# Antibody Fv variants against the thioesterase PaaI

The starting design is an antibody Fv that sits on strands and neighbouring loops of the bacterial hydroxyphenylacetyl-CoA thioesterase PaaI. All structures and binding effects described here are computed predictions, with no laboratory measurement behind them.

Target: MANEERARSIVNKMYDNDPFSQWLGIERLEAGPGHCRLRMKIRREMLNGFGIAHGGITFSLADSAFAFASNSRGRHAVSVDASISHTVPLKEGDIITAIATEEQLGHRIGHYRVEVRNETGEMVALFRGMVYRKSQEWEV

Starting design: VH: EVQLVQSGAEVKKPGSSVKVSCKASGYNFTKYYMHWVRQAPGQGLEWIGEIDPELGEANYNQKFKDRATLTVDKSTSTAYMELSSLRSEDTAVYYCARFEEFPSDDGDSTIWGQGTLVTVSS VL: DIQMTQSPSSVSASVGDRVTITCKASQGVSIPLAWYQQKPGKSPKLLIYAGGYLQSGVPSRFSDSGSGTDFTLTISSLQPEDFATYFCQQMFVIPVTFGGGTKVEIK

Folding the sequences together gives this model.
Amino acid sequence: MANEERARSIVNKMYDNDPFSQWLGIERLEAGPGHCRLRMKIRREMLNGFGIAHGGITFSLADSAFAFASNSRGRHAVSVDASISHTVPLKEGDIITAIATEEQLGHRIGHYRVEVRNETGEMVALFRGMVYRKSQEWEV
Amino acid sequence: EVQLVQSGAEVKKPGSSVKVSCKASGYNFTKYYMHWVRQAPGQGLEWIGEIDPELGEANYNQKFKDRATLTVDKSTSTAYMELSSLRSEDTAVYYCARFEEFPSDDGDSTIWGQGTLVTVSS
Amino acid sequence: DIQMTQSPSSVSASVGDRVTITCKASQGVSIPLAWYQQKPGKSPKLLIYAGGYLQSGVPSRFSDSGSGTDFTLTISSLQPEDFATYFCQQMFVIPVTFGGGTKVEIK
Repeated sequence: MANEERARSIVNKMYDNDPFSQWLGIERLEAGPGHCRLRMKIRREMLNGFGIAHGGITFSLADSAFAFASNSRGRHAVSVDASISHTVPLKEGDIITAIATEEQLGHRIGHYRVEVRNETGEMVALFRGMVYRKSQEWEV
Repeated sequence: EVQLVQSGAEVKKPGSSVKVSCKASGYNFTKYYMHWVRQAPGQGLEWIGEIDPELGEANYNQKFKDRATLTVDKSTSTAYMELSSLRSEDTAVYYCARFEEFPSDDGDSTIWGQGTLVTVSS
Repeated sequence: DIQMTQSPSSVSASVGDRVTITCKASQGVSIPLAWYQQKPGKSPKLLIYAGGYLQSGVPSRFSDSGSGTDFTLTISSLQPEDFATYFCQQMFVIPVTFGGGTKVEIK
């Protein structure tokens, strides 16, 4: 299907030009129009002085999933609001999966939810984001 | 150079239709939506609608939905706005425009056509 | 639809004066407005968009502020070339809507 293939092409183009997501070690598990699933592993250099991951790491994974999900619809989408709630601390070696889904899609504004879960399925963070959908199509 | 060049002025009778063209040059026509906006004499700007040239899909201001038709011809990089059942209140300058909503590294910018005066007189 | 109520409708000012133009949205908008300048017989010219980004070539005497429903364009020191009509634009929802305009006249 052209829609599904186009969505994956957009996400791949975004990832290939995103050294920050690459540095995080993000694995792209699934992508389609308005949805995305990413995975990463917590590394030692991501820890704070208490031995748990900086909240910015979890935010960054969710933000990438949000960006990929929103742009995968075909139009350039720009983040205009984002927030995260952290519910479970993360340790070195933890594997987390970000699951981005579209909550509401308007012509200009889209709302996305990203659940971040650990290997046991426990939600470790909840991210909400809003994009502005530009009058510009991705070239893929 | 990026340009939007519109067709010339038109004089129309009430009840007829007008079709204004907008030829784009200097950029990838299908990358950006084309918007249509009108301005009646001494009045503000009024958005008619927009069209995605890649998909051919249009969105309209509800006020114009039953009378306006937006189309594109990809092969000539030309957008069209047709307005039917014309009335004297439709006398206005009609603009095509490409909008830049957010800064980009692409160097893209907002561009307006030169405008097309449509006069509807009884 | 989001109505944009712009004030004043006109202002007469001297070169060097500070001029302030206000747009009020009928509903809250999350994204700041765009501002345009239009001279007689000409197409609109973008001044500011996306919450204070000056379009290339626009002098720094133009600035905007505001959030929610209340937005302001400021010309910090009016110049002779600033004689024009100014209006705001929201693209947060369709239909795209514009303010009614403010005519700035140089005394």

Binder residues carry H: for the heavy chain or L: for the light chain, and target residues have no prefix. Numbering is sequential along each chain.

CDR-H1 runs along the target loop from Ser135 to Glu139, pairing backbone to backbone with Ser135 and Glu137. CDR-H2 meets His107, and its H:Glu50 forms a salt bridge with Arg108. CDR-H3 covers Val78, Tyr132 and Lys134, while the light chain touches Val80, Tyr132 and the stretch from His107 to Ile109.

## Design 1: H:E101F

Phenylalanine replaces H:Glu101 in CDR-H3, which lies against Tyr132 and Lys134 and hydrogen-bonds to Tyr132 and to both the side chain and backbone of Ser135. The predicted effect is strongly negative, and the starting design remains the running best. The variant has no reliable placement on the target, plausibly because a phenyl ring cannot replace the carboxylate's hydrogen bonds.

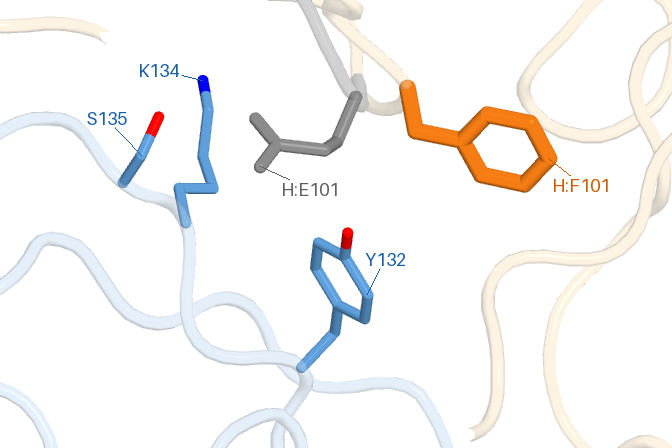
H:E101F is shown with the old side chain in gray, the new one in orange, and target residues Tyr132, Lys134 and Ser135 in blue. Dashes in these pictures mark polar contacts in a single prediction; a bond that most other predictions lack is treated as absent in the text.

## Design 2: L:P32I

L:Pro32 in CDR-L1, which has no consistent target contact, becomes isoleucine. The predicted effect is neutral, so the edit is set aside. The isoleucine rests on Tyr132, and H:Glu100 gains a salt bridge with Lys134, but these additions bring no evident advantage here.

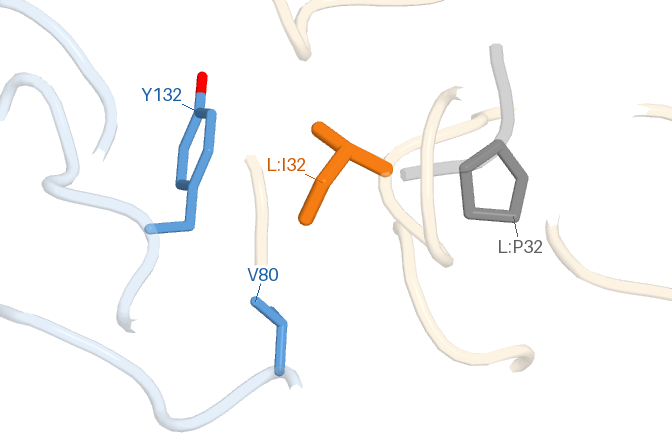
L:P32I is shown with target residues Val80 and Tyr132.

## Design 3: H:N59Q

H:Asn59 in CDR-H2 touches and hydrogen-bonds to His107. Lengthening it to glutamine has a positive predicted effect, and this design becomes the running best. H:Gln59 stays against His107 without the hydrogen bond, while H:Glu101 gains a salt bridge with Arg108 and closer packing against Ser135. The benefit may come from a small adjustment of the wider interface.

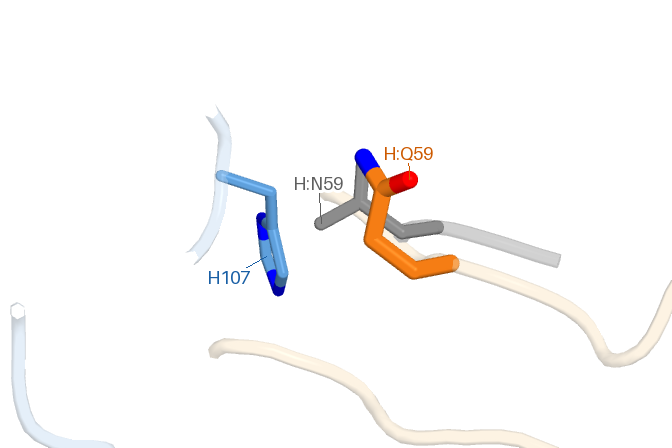
H:N59Q is shown beside target His107.

## Design 4: H:E101L

Leucine replaces H:Glu101, which now pairs with Arg108, contacts Tyr132 and Lys134, and hydrogen-bonds to Ser135. The result is a large negative predicted effect, and glutamate stays. No dependable bound arrangement emerges. Since leucine is smaller than phenylalanine, lost polar bonding seems a better explanation than ring bulk alone.

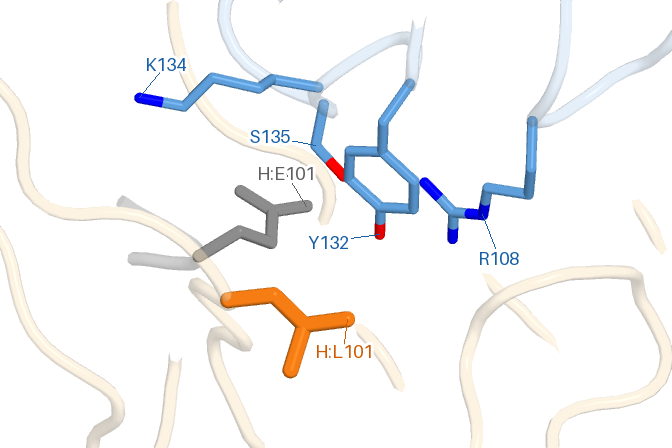
H:E101L appears with target Arg108, Tyr132, Lys134 and Ser135.

## Design 5: L:V96D

L:Val96 in CDR-L3 only grazes Arg108, and this edit makes it aspartate. The predicted effect is positive, so L:V96D joins H:N59Q in the running best. L:Asp96 forms a salt bridge with Arg108, and the backbone of L:Met91 regains a hydrogen bond to that arginine, while H:Glu101 gives up its own bridge to it. A carboxylate probably suits this positively charged neighbour better than valine's methyl groups do.

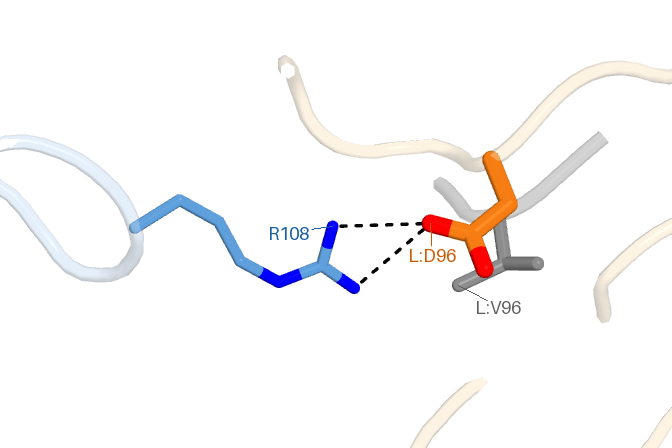
L:V96D is shown beside target Arg108.

## Design 6: H:E101F

With L:Asp96 in place, phenylalanine again replaces H:Glu101, which rests on Tyr132 and Ser135 and hydrogen-bonds to the latter. The predicted effect is strongly negative, leaving the running best unchanged. The Fv cannot be placed with confidence. Because the glutamate no longer bridges to Arg108 in the running best, its value more likely lies at Ser135.

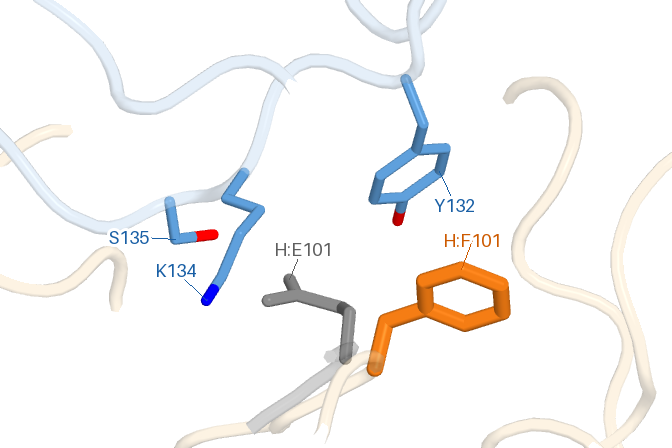
H:E101F appears with target Tyr132, Lys134 and Ser135.

## Design 7: H:E101M

Flexible methionine takes the place of H:Glu101 against Tyr132 and Ser135. Its predicted effect is negative, and the edit is dropped. H:Met101 only brushes Tyr132, and H:His35 also loses its hydrogen bond to Ser135. A new salt bridge between H:Glu100 and Lys134 apparently cannot make up for the bonds missing at the serine.

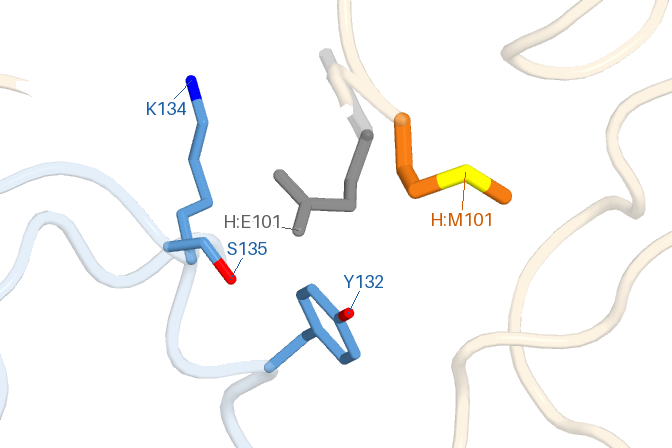
H:E101M is drawn with target Tyr132, Lys134 and Ser135.

## Design 8: H:F102L

H:Phe102 in CDR-H3 lies across Val78, Tyr132 and Lys134. Changing it to leucine is neutral in predicted effect, and phenylalanine is retained. Leucine touches the same residues and adds a backbone hydrogen bond to Lys134, while H:Lys31 picks up a salt bridge with Glu139. This suggests that the packing here does not require an aromatic ring.

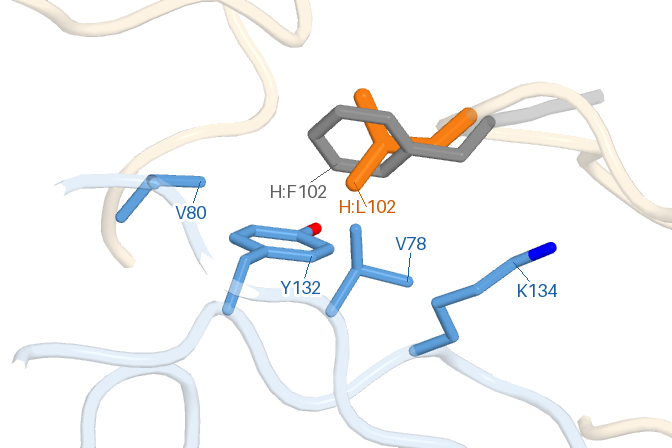
H:F102L is shown with target Val78, Val80, Tyr132 and Lys134.

## Design 9: H:Q59S

H:Gln59, which leans on His107, is shortened to serine. The prediction is essentially unchanged, so glutamine stays. Serine trades the packing for a hydrogen bond to His107. Asparagine also bonds to that histidine yet ranks below glutamine, so these contacts do not explain the order.

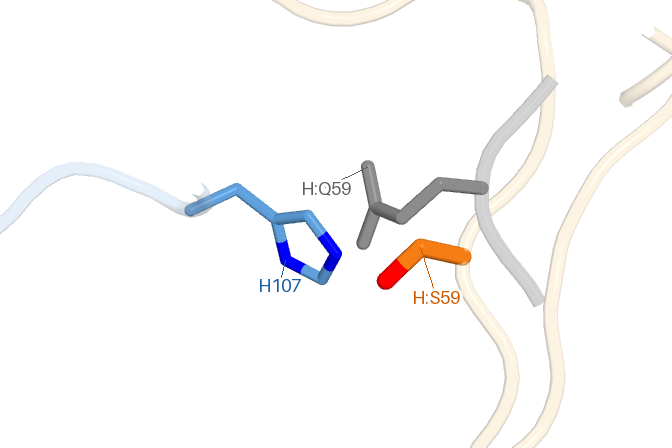
H:Q59S appears beside target His107.

## Design 10: H:E101W

Tryptophan is substituted for H:Glu101, the neighbour of Tyr132 and hydrogen-bond partner of Ser135. A strongly negative predicted effect follows, and the running best stands. There is no trustworthy pose to inspect. The indole can donate a hydrogen bond but cannot accept as a carboxylate does, and its size may add to the problem.

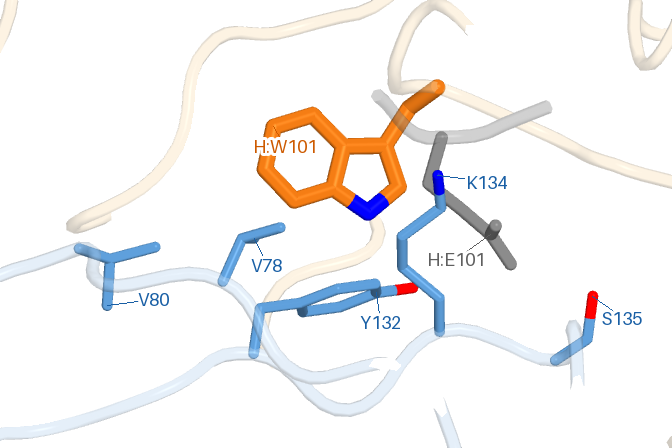
H:E101W is drawn with target Val78, Val80, Tyr132, Lys134 and Ser135.

## Design 11: H:F102M

Methionine replaces H:Phe102 over Val78, Tyr132 and Lys134. The predicted effect is neutral, and the edit is not carried forward. H:Met102 loses Tyr132 but still covers Val78 and Lys134, with a backbone hydrogen bond to the lysine. Reaching Tyr132 from this position therefore seems dispensable.

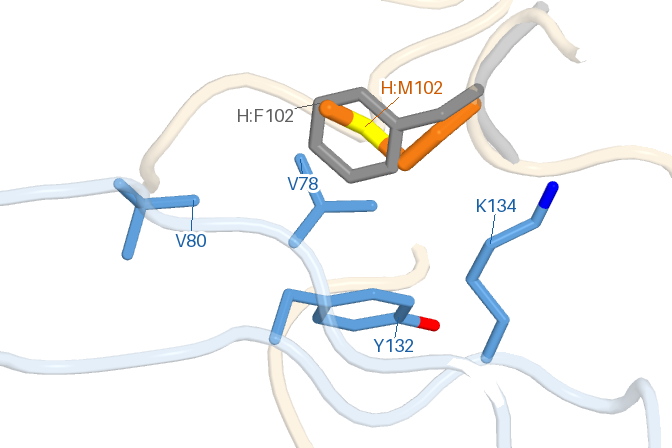
H:F102M appears with target Val78, Val80, Tyr132 and Lys134.

## Design 12: L:D96E

L:Asp96, salt-bridged to Arg108, is extended to glutamate. With a neutral predicted effect, the running best keeps aspartate. Glutamate preserves the bridge and adds packing against the arginine, which suggests that charge matters more here than exact length.

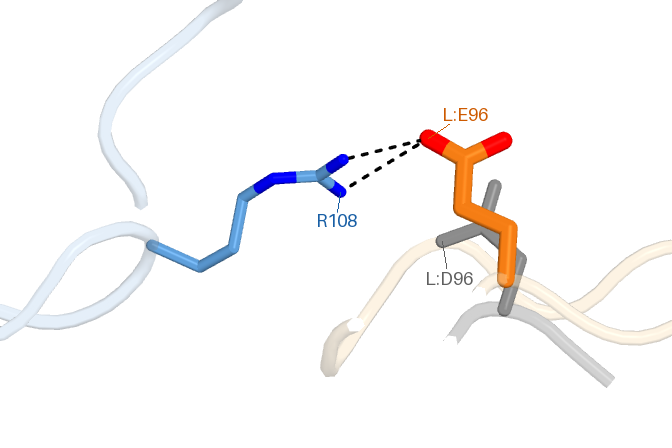
L:D96E is shown beside target Arg108.

## Design 13: L:P32I

L:Pro32, still without a lasting target contact, becomes isoleucine in a design that now carries H:N59Q + L:V96D. This time the predicted effect is positive, giving a new running best. L:Ile32 settles against Tyr132 as H:Phe102 leaves it, and H:Glu100 pairs with Lys134. The branched hydrocarbon plausibly suits the tyrosine ring. However, the same gains appear in design 2, so they alone do not explain the different outcome.

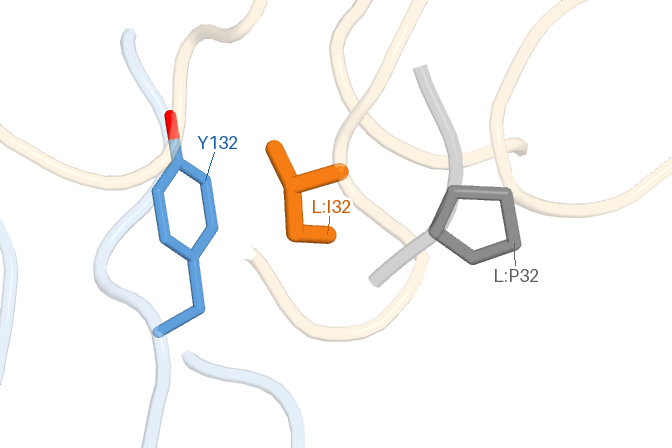
L:P32I is shown with target Tyr132, with the old binder laid onto the new pose.

## Design 14: H:E101I

Isoleucine replaces H:Glu101, which contacts Tyr132 and Lys134 and holds Ser135 by its side chain and backbone. The predicted effect is negative, and glutamate is kept. H:Ile101 touches only Tyr132, and H:Phe102 returns to that tyrosine while losing its packing and hydrogen bond at Lys134. Without the polar anchor, CDR-H3 seems to sit less well on the target loop.

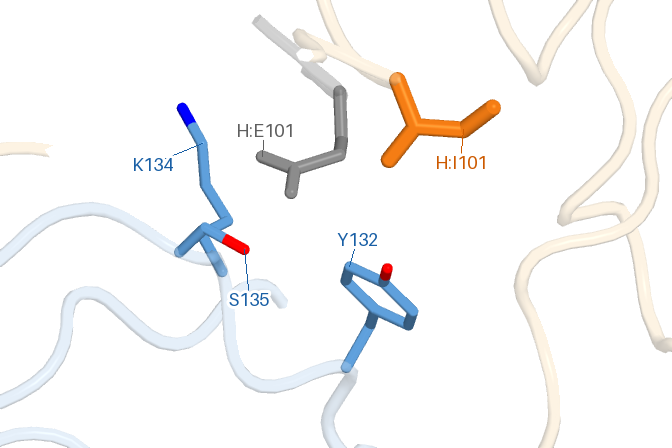
H:E101I is drawn with target Tyr132, Lys134 and Ser135.

## Design 15: H:F102E

H:Phe102, resting on Val78 and Lys134 with a backbone hydrogen bond to the lysine, becomes glutamate. The predicted effect is large and negative, so the running best holds. H:Glu102 makes only glancing contact with either residue. The H:Glu100 bridge to Lys134 disappears, as does the H:Asp106 hydrogen bond to Gln136. Despite the lysine's charge, this spot probably presents a nonpolar surface, formed by the valine and the lysine's hydrocarbon stem.

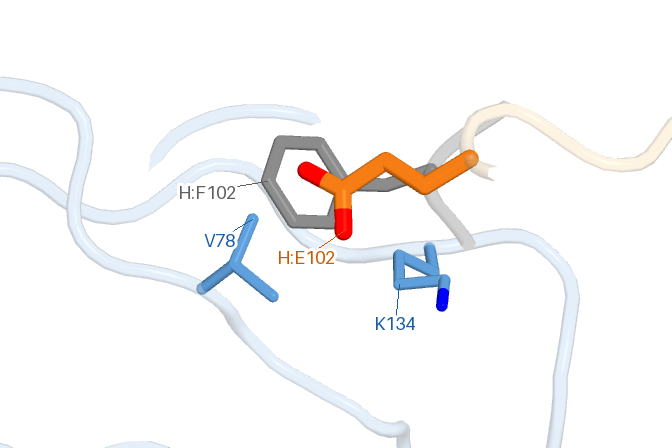
H:F102E appears with target Val78 and Lys134.

## Final design: H:N59Q + L:V96D + L:P32I

The best design overall ranks far above the start in the predictions, and its interface is modelled with moderate confidence.

Final sequence: VH: EVQLVQSGAEVKKPGSSVKVSCKASGYNFTKYYMHWVRQAPGQGLEWIGEIDPELGEAQYNQKFKDRATLTVDKSTSTAYMELSSLRSEDTAVYYCARFEEFPSDDGDSTIWGQGTLVTVSS VL: DIQMTQSPSSVSASVGDRVTITCKASQGVSIILAWYQQKPGKSPKLLIYAGGYLQSGVPSRFSDSGSGTDFTLTISSLQPEDFATYFCQQMFVIPDTFGGGTKVEIK

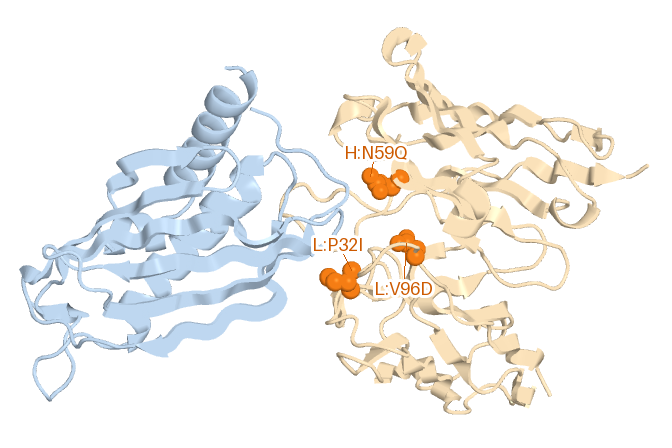
The whole final complex is shown with the target in pale blue, the binder in pale orange, and side chains that differ from the start as orange spheres.

## What PaaI wants from a binder

The predictions most clearly favor H:Glu101, hydrogen-bonded to Ser135. Every hydrophobic or aromatic replacement tried is unfavorable, especially phenylalanine, leucine and tryptophan, and other polar residues are untested. Its neighbour H:Phe102 shows the opposite preference: leucine and methionine serve about equally well against Val78 and Lys134, while glutamate is strongly disfavored.

On the light chain, the predictions favor an acid facing Arg108, either L:Asp96 or L:Glu96. They also favor L:Ile32 against Tyr132, though that benefit appears only in the design carrying the other retained edits. Beside His107, H:Gln59 is preferred to asparagine, with serine about level with glutamine. The CDR-H1 backbone pairing and the H:Glu50 bridge to Arg108 are present in both the starting and final models, but no edit tests them.

Overall, the predictions favor keeping acids at Ser135 and Arg108 and nonpolar side chains over Val78 and Tyr132, and avoiding a hydrophobe in place of H:Glu101 or an acid in place of H:Phe102.